Shaping a minibinder against a Paenibacillus SLH domain-containing protein

A phenylalanine at the end of a helix, with an isoleucine beside it and leucines nearby, marks the binding site on this target, an SLH domain-containing protein from Paenibacillus. The binder is a 65-residue miniprotein that meets it with an N-terminal loop and two helices.

Target sequence: MYAADAPFKDLHTAKWAEEAIEALASRGAINDVASERFAPSGVVTRAAFITMLMNALELSDNDAVSQLHDVKQGTWHYGAIAAAEQLGIVTGRSNGTFGVNEGITRQEMAVLIARAADIFGIVPGGGFAEAGVFTDESSIAAYAVNAVLDIQKAGLINGLGDGRFAPMDTASRAQAAVIIYRLYRIGR

Starting binder: MADSDDDPLRANERYVRLLRRVREEFRKFFERNGRPITFRERRQLIIKLLKEERRRERKKKRKKQ

Predicted structure:
């Protein structure tokens, strides 16, 4: 028998993220799995990411109304996406969808984190005197450039170790959990 | 055109308006209380402002009808 805060059995494959995953689970932020497996190396979807983020900040609201066609009432992600939409953190695509099942890109993740941090009044406590320059900075979409810079300065997201940000790469579920946990810790 | 300018996560007028209001209310809180606003207080304030925005949008929709 398992409770929402019970440990997952597959975290040994991502010990670097274990603390973050367990802390988010104990806050009820991980709602997209129904088993003892977190799948830390799996691709995090846009729905899973926003749900972890909004639940970690306790901003999900099942009474919110989504206008996005693929965001369905009764799903585990509805209250998180609908609330983020009403806050203006997400706006959806020109075709009226959110892209619920698509993997989130690293630059999209940066934008959502930066917007949530701003709304929640989370002021990074210093740490980095200046942000480094990524070797692939020109590949960052214009809408994401400032967010990437801001969250890098806040120490919330780092490059890949080879000097790149990789704005179009998808993130793993473990990477998402660590970033969201860092944000929560700054803001608590 | 729209697709080339389509930022899937672009901010909208609601976000900008709410952000401005949240920042002002956090500043007022500090001025009134002489202490930092807590996580719970920030959450409560954000939810209050969101509810006010819902009421504002309902009034605008009724005036258009």
């Amino acid at each position: 028998m398992y409770a929402a805060d019970a440990p997952f059995k597959d975290l040994h494959t991502a010990k670097w993220a274990e603390e973050a995953i367990e802390a988010l689970a104990s806050r009820g932020a991980i709602n997209d799995v129904a088993s003892e497996r977190f799948a830390p190396s799996g691709v995090v979807t846009r729905a899973a990411f926003i749900t972890m983020l909004m639940n970690a900040l306790e901003l999900s609201d099942n009474d919110a109304v989504s206008q996005l066609h693929d965001v369905k009432q009764g799903t585990w992600h509805y209250g998180a996406i609908a609330a983020a939409e009403q806050l203006g953190i997400v706006t959806g695509r020109s075709n009226g969808t959110f892209g619920v099942n698509e993997g989130i890109t690293r630059q999209e993740m940066a934008v959502l984190i930066a917007r949530a941090a701003d709304i929640f009044g989370i002021v990074p406590g210093g740490g980095f005197a200046e942000a480094g320059v990524f070797t692939d900075e020109s590949s960052i979409a214009a809408y994401a450039v400032n967010a990437v810079l801001d969250i890098q300065k806040a120490g919330l997201i780092n490059g890949l170790g080879d000097g790149r940000f990789a704005p179009m790469d998808t993130a793993s579920r473990a990477q998402a959990a660590v970033i969201i946990y860092r944000l929560y810790r700054i803001g608590r | 055109m729209a697709d080339s300018d389509d930022d899937p996560l672009r901010a909208n007028e609601r976000y900008v308006r709410l952000l401005r209001r949240v920042r002002e209310e956090f500043r007022k809180f500090f001025e009134r209380n002489g202490r930092p606003i807590t996580f719970r207080e920030r959450r409560q304030l954000i939810i209050k402002l969101l509810k006010e925005e819902r009421r504002r949008e309902r009034k605008k929709k009724r005036k258009k009808q």

Every structure and every effect on binding described here is a computed prediction, not a measurement. Each step makes substitutions in the reference, the best design so far, and is judged against it.

The first step, L9I/V22T/R42I, is computed to be unfavorable. In the binder's second helix, Arg42 hydrogen-bonds to the backbone of target Phe120 and Gly187, whereas isoleucine only rests against Phe120. Binder Ile9 keeps the leucine's contacts and adds target Tyr143, while position 22 still just grazes target Ile119. The lost hydrogen bonds are a plausible cause, though the three substitutions are not separated.

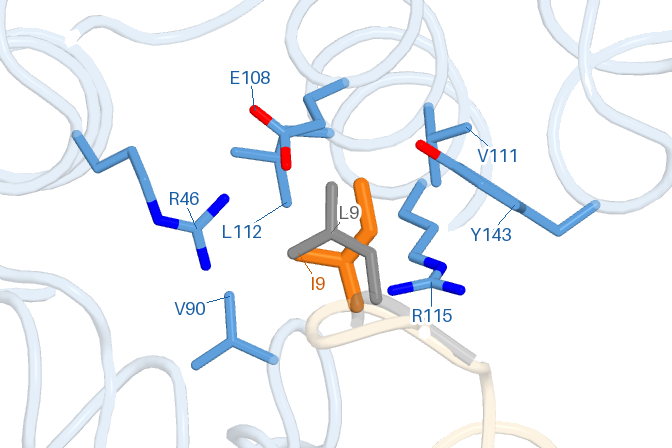
L9I is shown near target Glu108, Val111, Leu112 and Tyr143, with the old side chain gray, the new one orange and target residues blue. In every panel, a dashed line is a polar contact in that particular model; the text follows the consensus of the predictions, so the two can differ.

V22Y/F26I/F39I, again made in the starting design, is computed to be strongly unfavorable. In the reference, binder Phe26 lies against target Phe120 and Gly121, and binder Phe39 nestles among target Leu57, Phe120, Tyr184 and Arg188. The variant cannot be placed reliably, so its contacts are unknown. Isoleucines may cover this surface less well than flat rings, or the tyrosine may be too bulky.

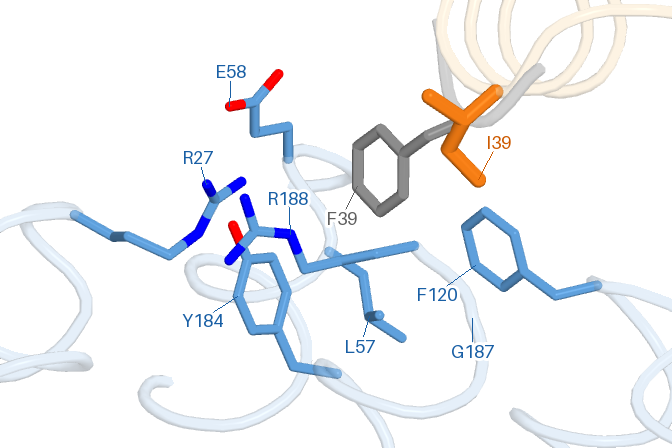
F39I is shown with target Leu57, Phe120, Tyr184 and Arg188.

For L50R, in the second helix, the computed effect is favorable. The leucine touches target Gln86 and Leu87. Arginine's long stem preserves that packing, while its charged tip forms a salt bridge with target Asp61 and a hydrogen bond to Gln86. Binder Arg54 gives up those same polar links, so the gain may come from joining packing and polar bonds in one side chain. This design becomes the reference.

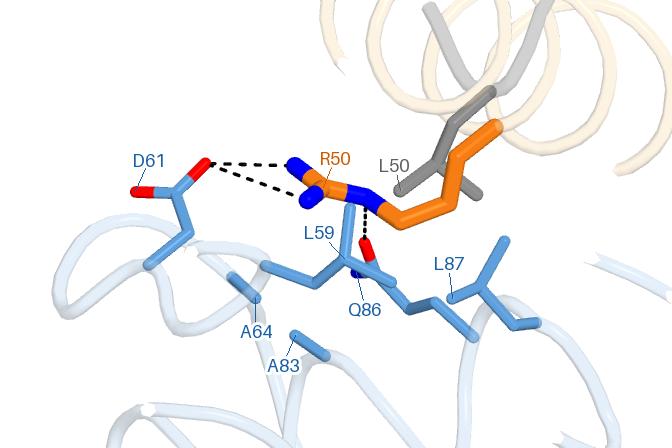
L50R is shown with target Asp61, Gln86 and Leu87.

R43I, on the same helix, is computed to be unfavorable. Either side chain leans on target Glu58 and Phe120, but only arginine pairs with the charge of Glu58 and hydrogen-bonds to its backbone. Packing alone appears insufficient beside this acidic loop residue, and the binder keeps Arg43.

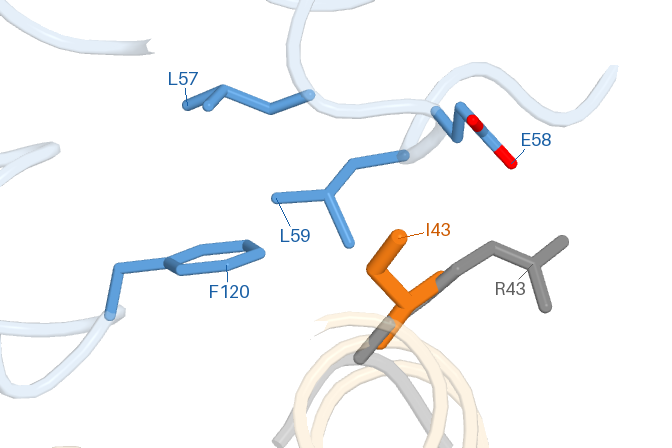
R43I is shown with target Glu58 and Phe120.

The prediction for L9A/F39N/R42K is strongly unfavorable. No dependable bound structure emerges, leaving only the old contacts to reason from. Alanine would shrink the nonpolar surface offered to target Val111 and Tyr143, asparagine would remove a ring beside target Phe120, and lysine may not reproduce arginine's bonds to the target backbone. Any of these could contribute.

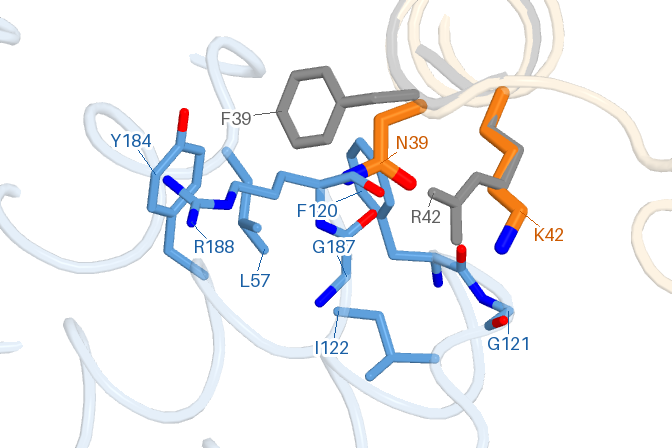
F39N and R42K are shown near target Phe120, Tyr184 and Gly187, with the variant laid onto the earlier design's pose.

L18V/I46V/R62A is computed to be favorable. In the first helix, binder Val18 retains target Leu87 and also reaches Ile119. In the second, binder Val46 keeps the isoleucine's partners, target Leu59, Leu87, Ile119 and Phe120. Position 62, in the binder's tail, has no lasting contact before or after. Smaller side chains may let the binder settle differently, as a new backbone hydrogen bond between its Asp5 and target Ser94 suggests, but no single substitution can take the credit. All three join L50R in the reference.

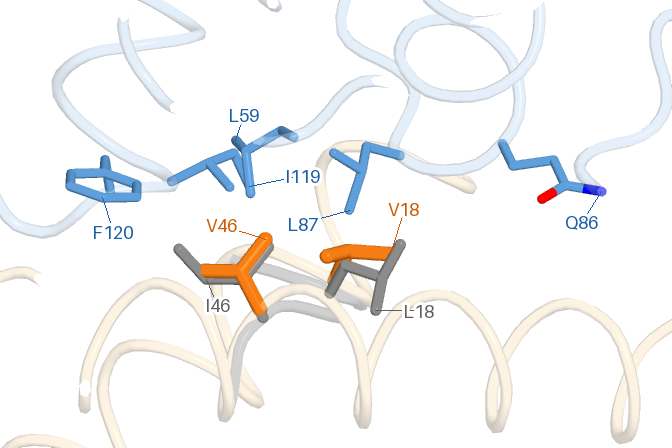
I46V and L18V are shown with target Leu59, Leu87, Ile119 and Phe120.

With A11G/N12E/K61D, the computed result is strongly unfavorable. Asn12, in the binder's loop, hydrogen-bonds to the backbone of target Gly88 and lies against Thr91. Glutamate does neither here, merely brushing target Arg115, and binder Leu9 loses its hold on target Val111 and Tyr143. Binder positions 11 and 61 make little or no contact, so suspicion falls on position 12, although this step cannot isolate it.

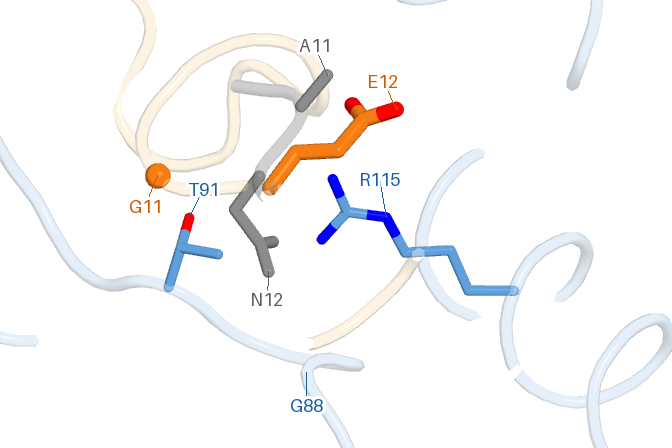
N12E and A11G are shown with target Gly88, Thr91 and Arg115.

K63E is computed to be neutral. Neither side chain at this tail position engages the target consistently, which probably explains why reversing the charge matters so little. Neutral substitutions, like unfavorable ones, are not carried forward.

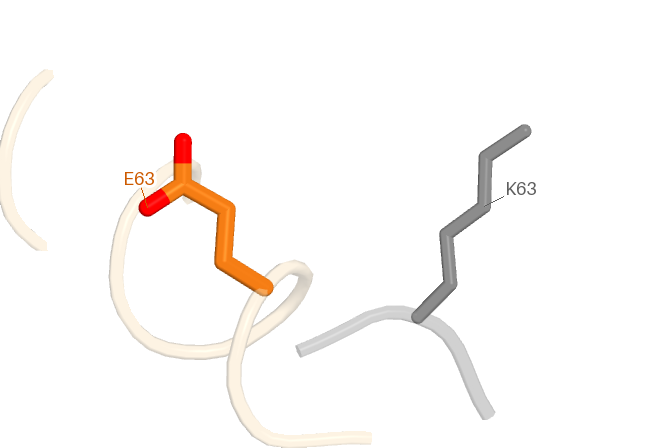
K63E is shown with the old binder laid onto the new pose and no target residue near enough to draw.

D7P also comes out neutral in the prediction. Aspartate and proline both rest against target Tyr143, so this loop contact does not seem to need a charge. The backbone bond from binder Asp5 to target Ser94 disappears, while binder Asp6 gains a hydrogen bond to the Ser94 backbone.

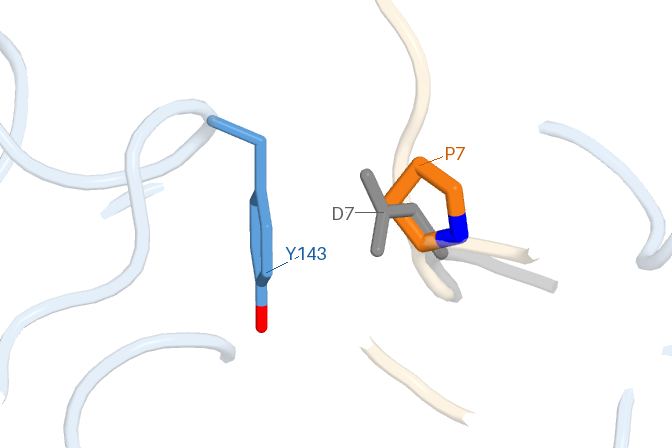
D7P is shown with target Tyr143.

The computed effect of I47M is neutral. On the second helix, isoleucine only skims target Glu58 and Leu59, whereas the longer methionine settles against Leu59 and Asp61. Meanwhile binder Val46 loses contact with target Phe120, which may offset the gain.

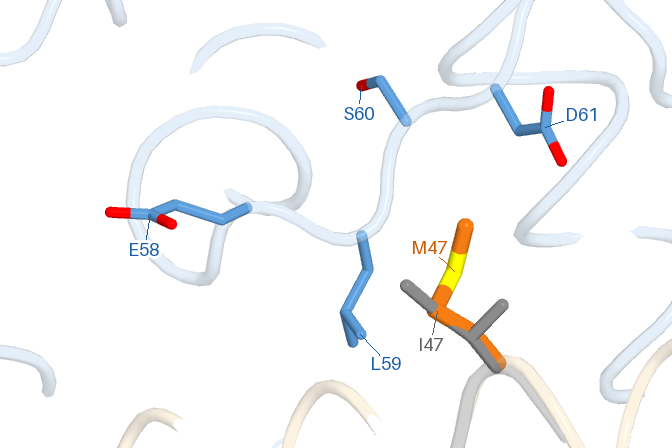
I47M is shown with target Glu58, Leu59 and Asp61.

A11G on its own is computed to be neutral. Alanine and glycine alike make only glancing contact with target Arg115, so the methyl group seems dispensable. This substitution alone therefore does not account for the outcome of A11G/N12E/K61D.

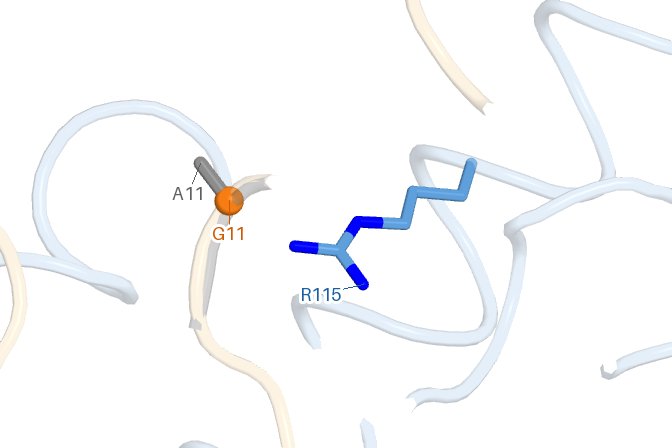
A11G is shown with target Arg115.

For N33E, predicted binding is about unchanged. This position on the first helix has no persistent target partner as either residue, so the added charge presumably has little to attract or repel.

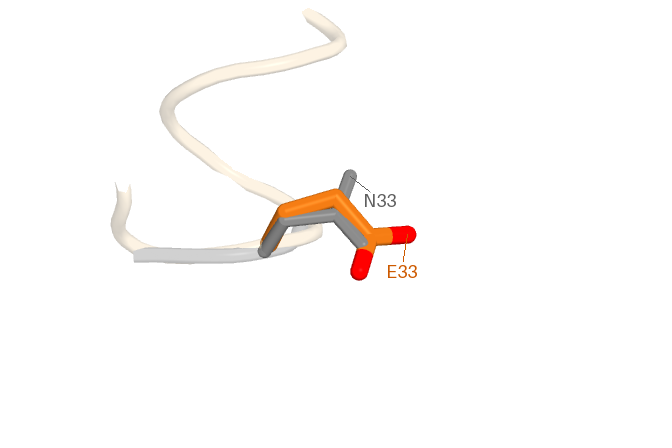
N33E is shown with no target residue near enough to draw.

M1L/D7P/R58A is computed to be neutral. Binder positions 1 and 58 lack stable contacts in both designs. Binder Pro7 this time loses touch with target Tyr143, with no evident cost, suggesting that this particular contact contributes little.

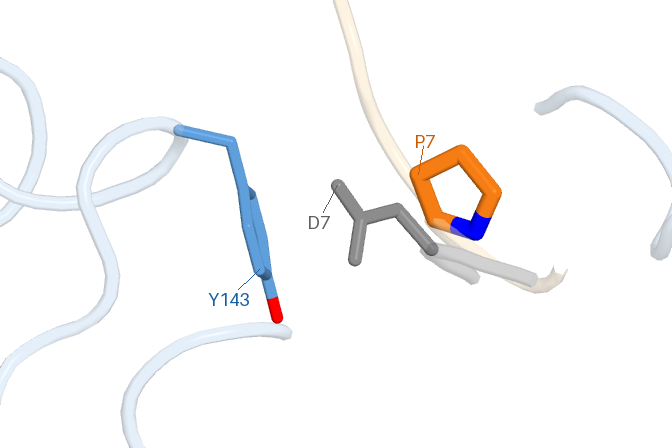
D7P is shown beside target Tyr143.

D7P/P8E/R54A is computed to be strongly unfavorable. Binder Pro8 sits against target Glu108 and Tyr143, and glutamate trades that packing for a salt bridge with target Arg115, while binder Leu9 also loses Glu108. Trimming binder Arg54 removes its contact with target Val65. Since D7P alone is neutral, P8E, R54A or the combination is the likelier cause. A new salt bridge evidently does not guarantee a better design.

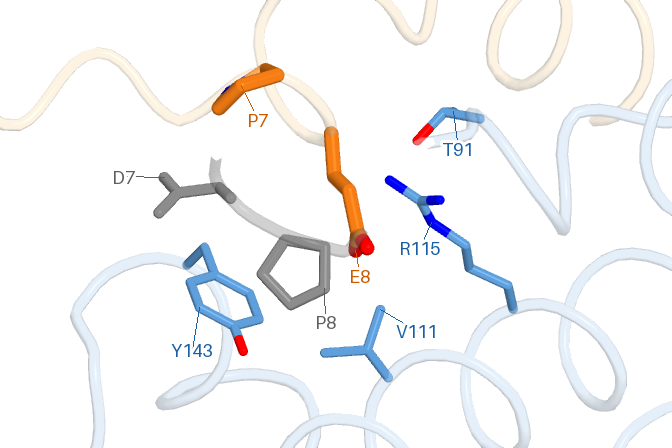
P8E and D7P are shown near target Arg115 and Tyr143, with the old binder laid onto the new pose.

Made alone, N12E has a strongly unfavorable computed effect. Glutamate still touches target Thr91, but the hydrogen bond to the Gly88 backbone is gone. An asparagine amide can donate a hydrogen to a backbone carbonyl, which a carboxylate cannot. Binder Asp6 and Leu9 also lose links to target Ser94 and Glu108, respectively, so the asparagine may help position the whole loop. This substitution could by itself explain the outcome of A11G/N12E/K61D.

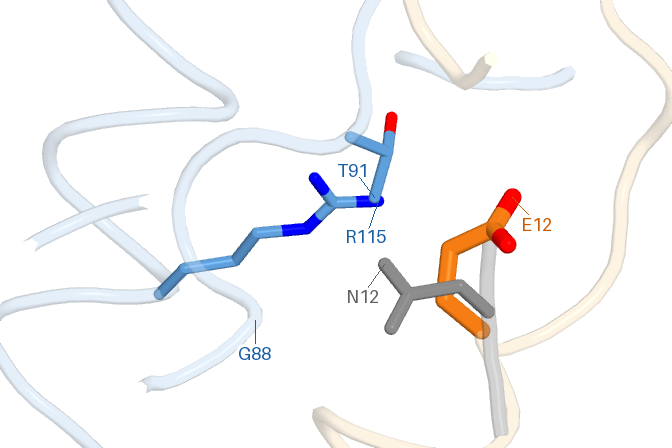
N12E is shown with target Gly88, Thr91 and Arg115.

R42W is computed to be unfavorable. Tryptophan spreads over target Leu57, Leu59, Ile119 and Phe120 and hydrogen-bonds to the Ile119 backbone. However, arginine's bonds to the backbone of target Phe120 and Gly187 are lost, and binder Phe39 no longer meets target Tyr184 and Arg188. Together with the earlier variants carrying isoleucine or lysine, this suggests that the position suits arginine's long reach and forked, hydrogen-donating tip.

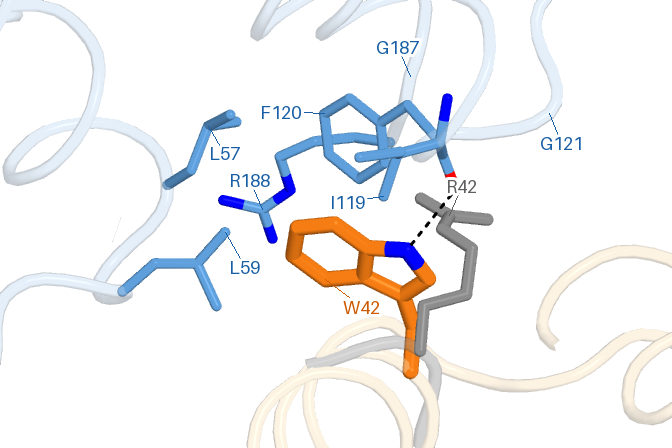
R42W is shown with target Leu57, Leu59, Ile119, Phe120 and Gly187.

The best design overall carries L18V/I46V/L50R/R62A, and its predicted binding is far more favorable than that of the starting binder.

Final binder: MADSDDDPLRANERYVRVLRRVREEFRKFFERNGRPITFRERRQLVIKLRKEERRRERKKKAKKQ

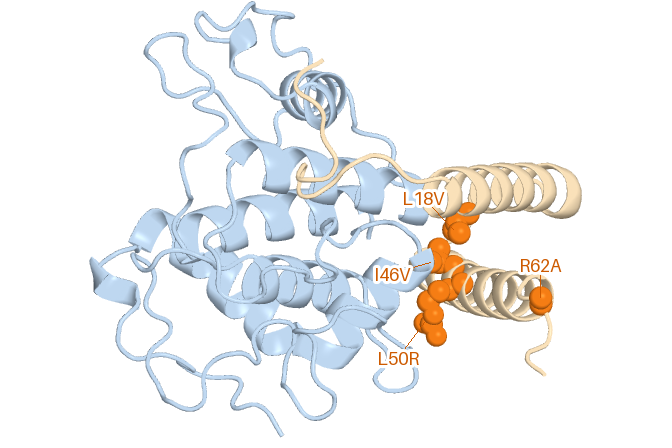
The whole final complex is shown with the target pale blue, the binder pale orange and the side chains that differ from the start as orange spheres.

The predictions favor a binder that covers the target's nonpolar patch of Leu59, Leu87, Ile119 and Phe120 and surrounds it with well-placed hydrogen-bond donors. Compact valines suit binder positions 18 and 46, aromatic rings at 26 and 39 flank target Phe120, and leucine at 9 covers target Val111 and Tyr143, though the evidence for all of these comes from combined substitutions.

Single substitutions give firmer support to the polar positions. The predictions prefer arginine at binder positions 43 and 50, facing target Glu58 and Asp61, and arginine at 42 and asparagine at 12, both bonded to the target's backbone. They tolerate the changes tried at binder positions 7, 11, 33, 47 and 63 without rewarding them. They disfavor glutamate at 12, replacing binder Pro8 and Arg54 together, and exchanging the arginine at 42 or 43 for a hydrophobic side chain, even one that touches more of the target.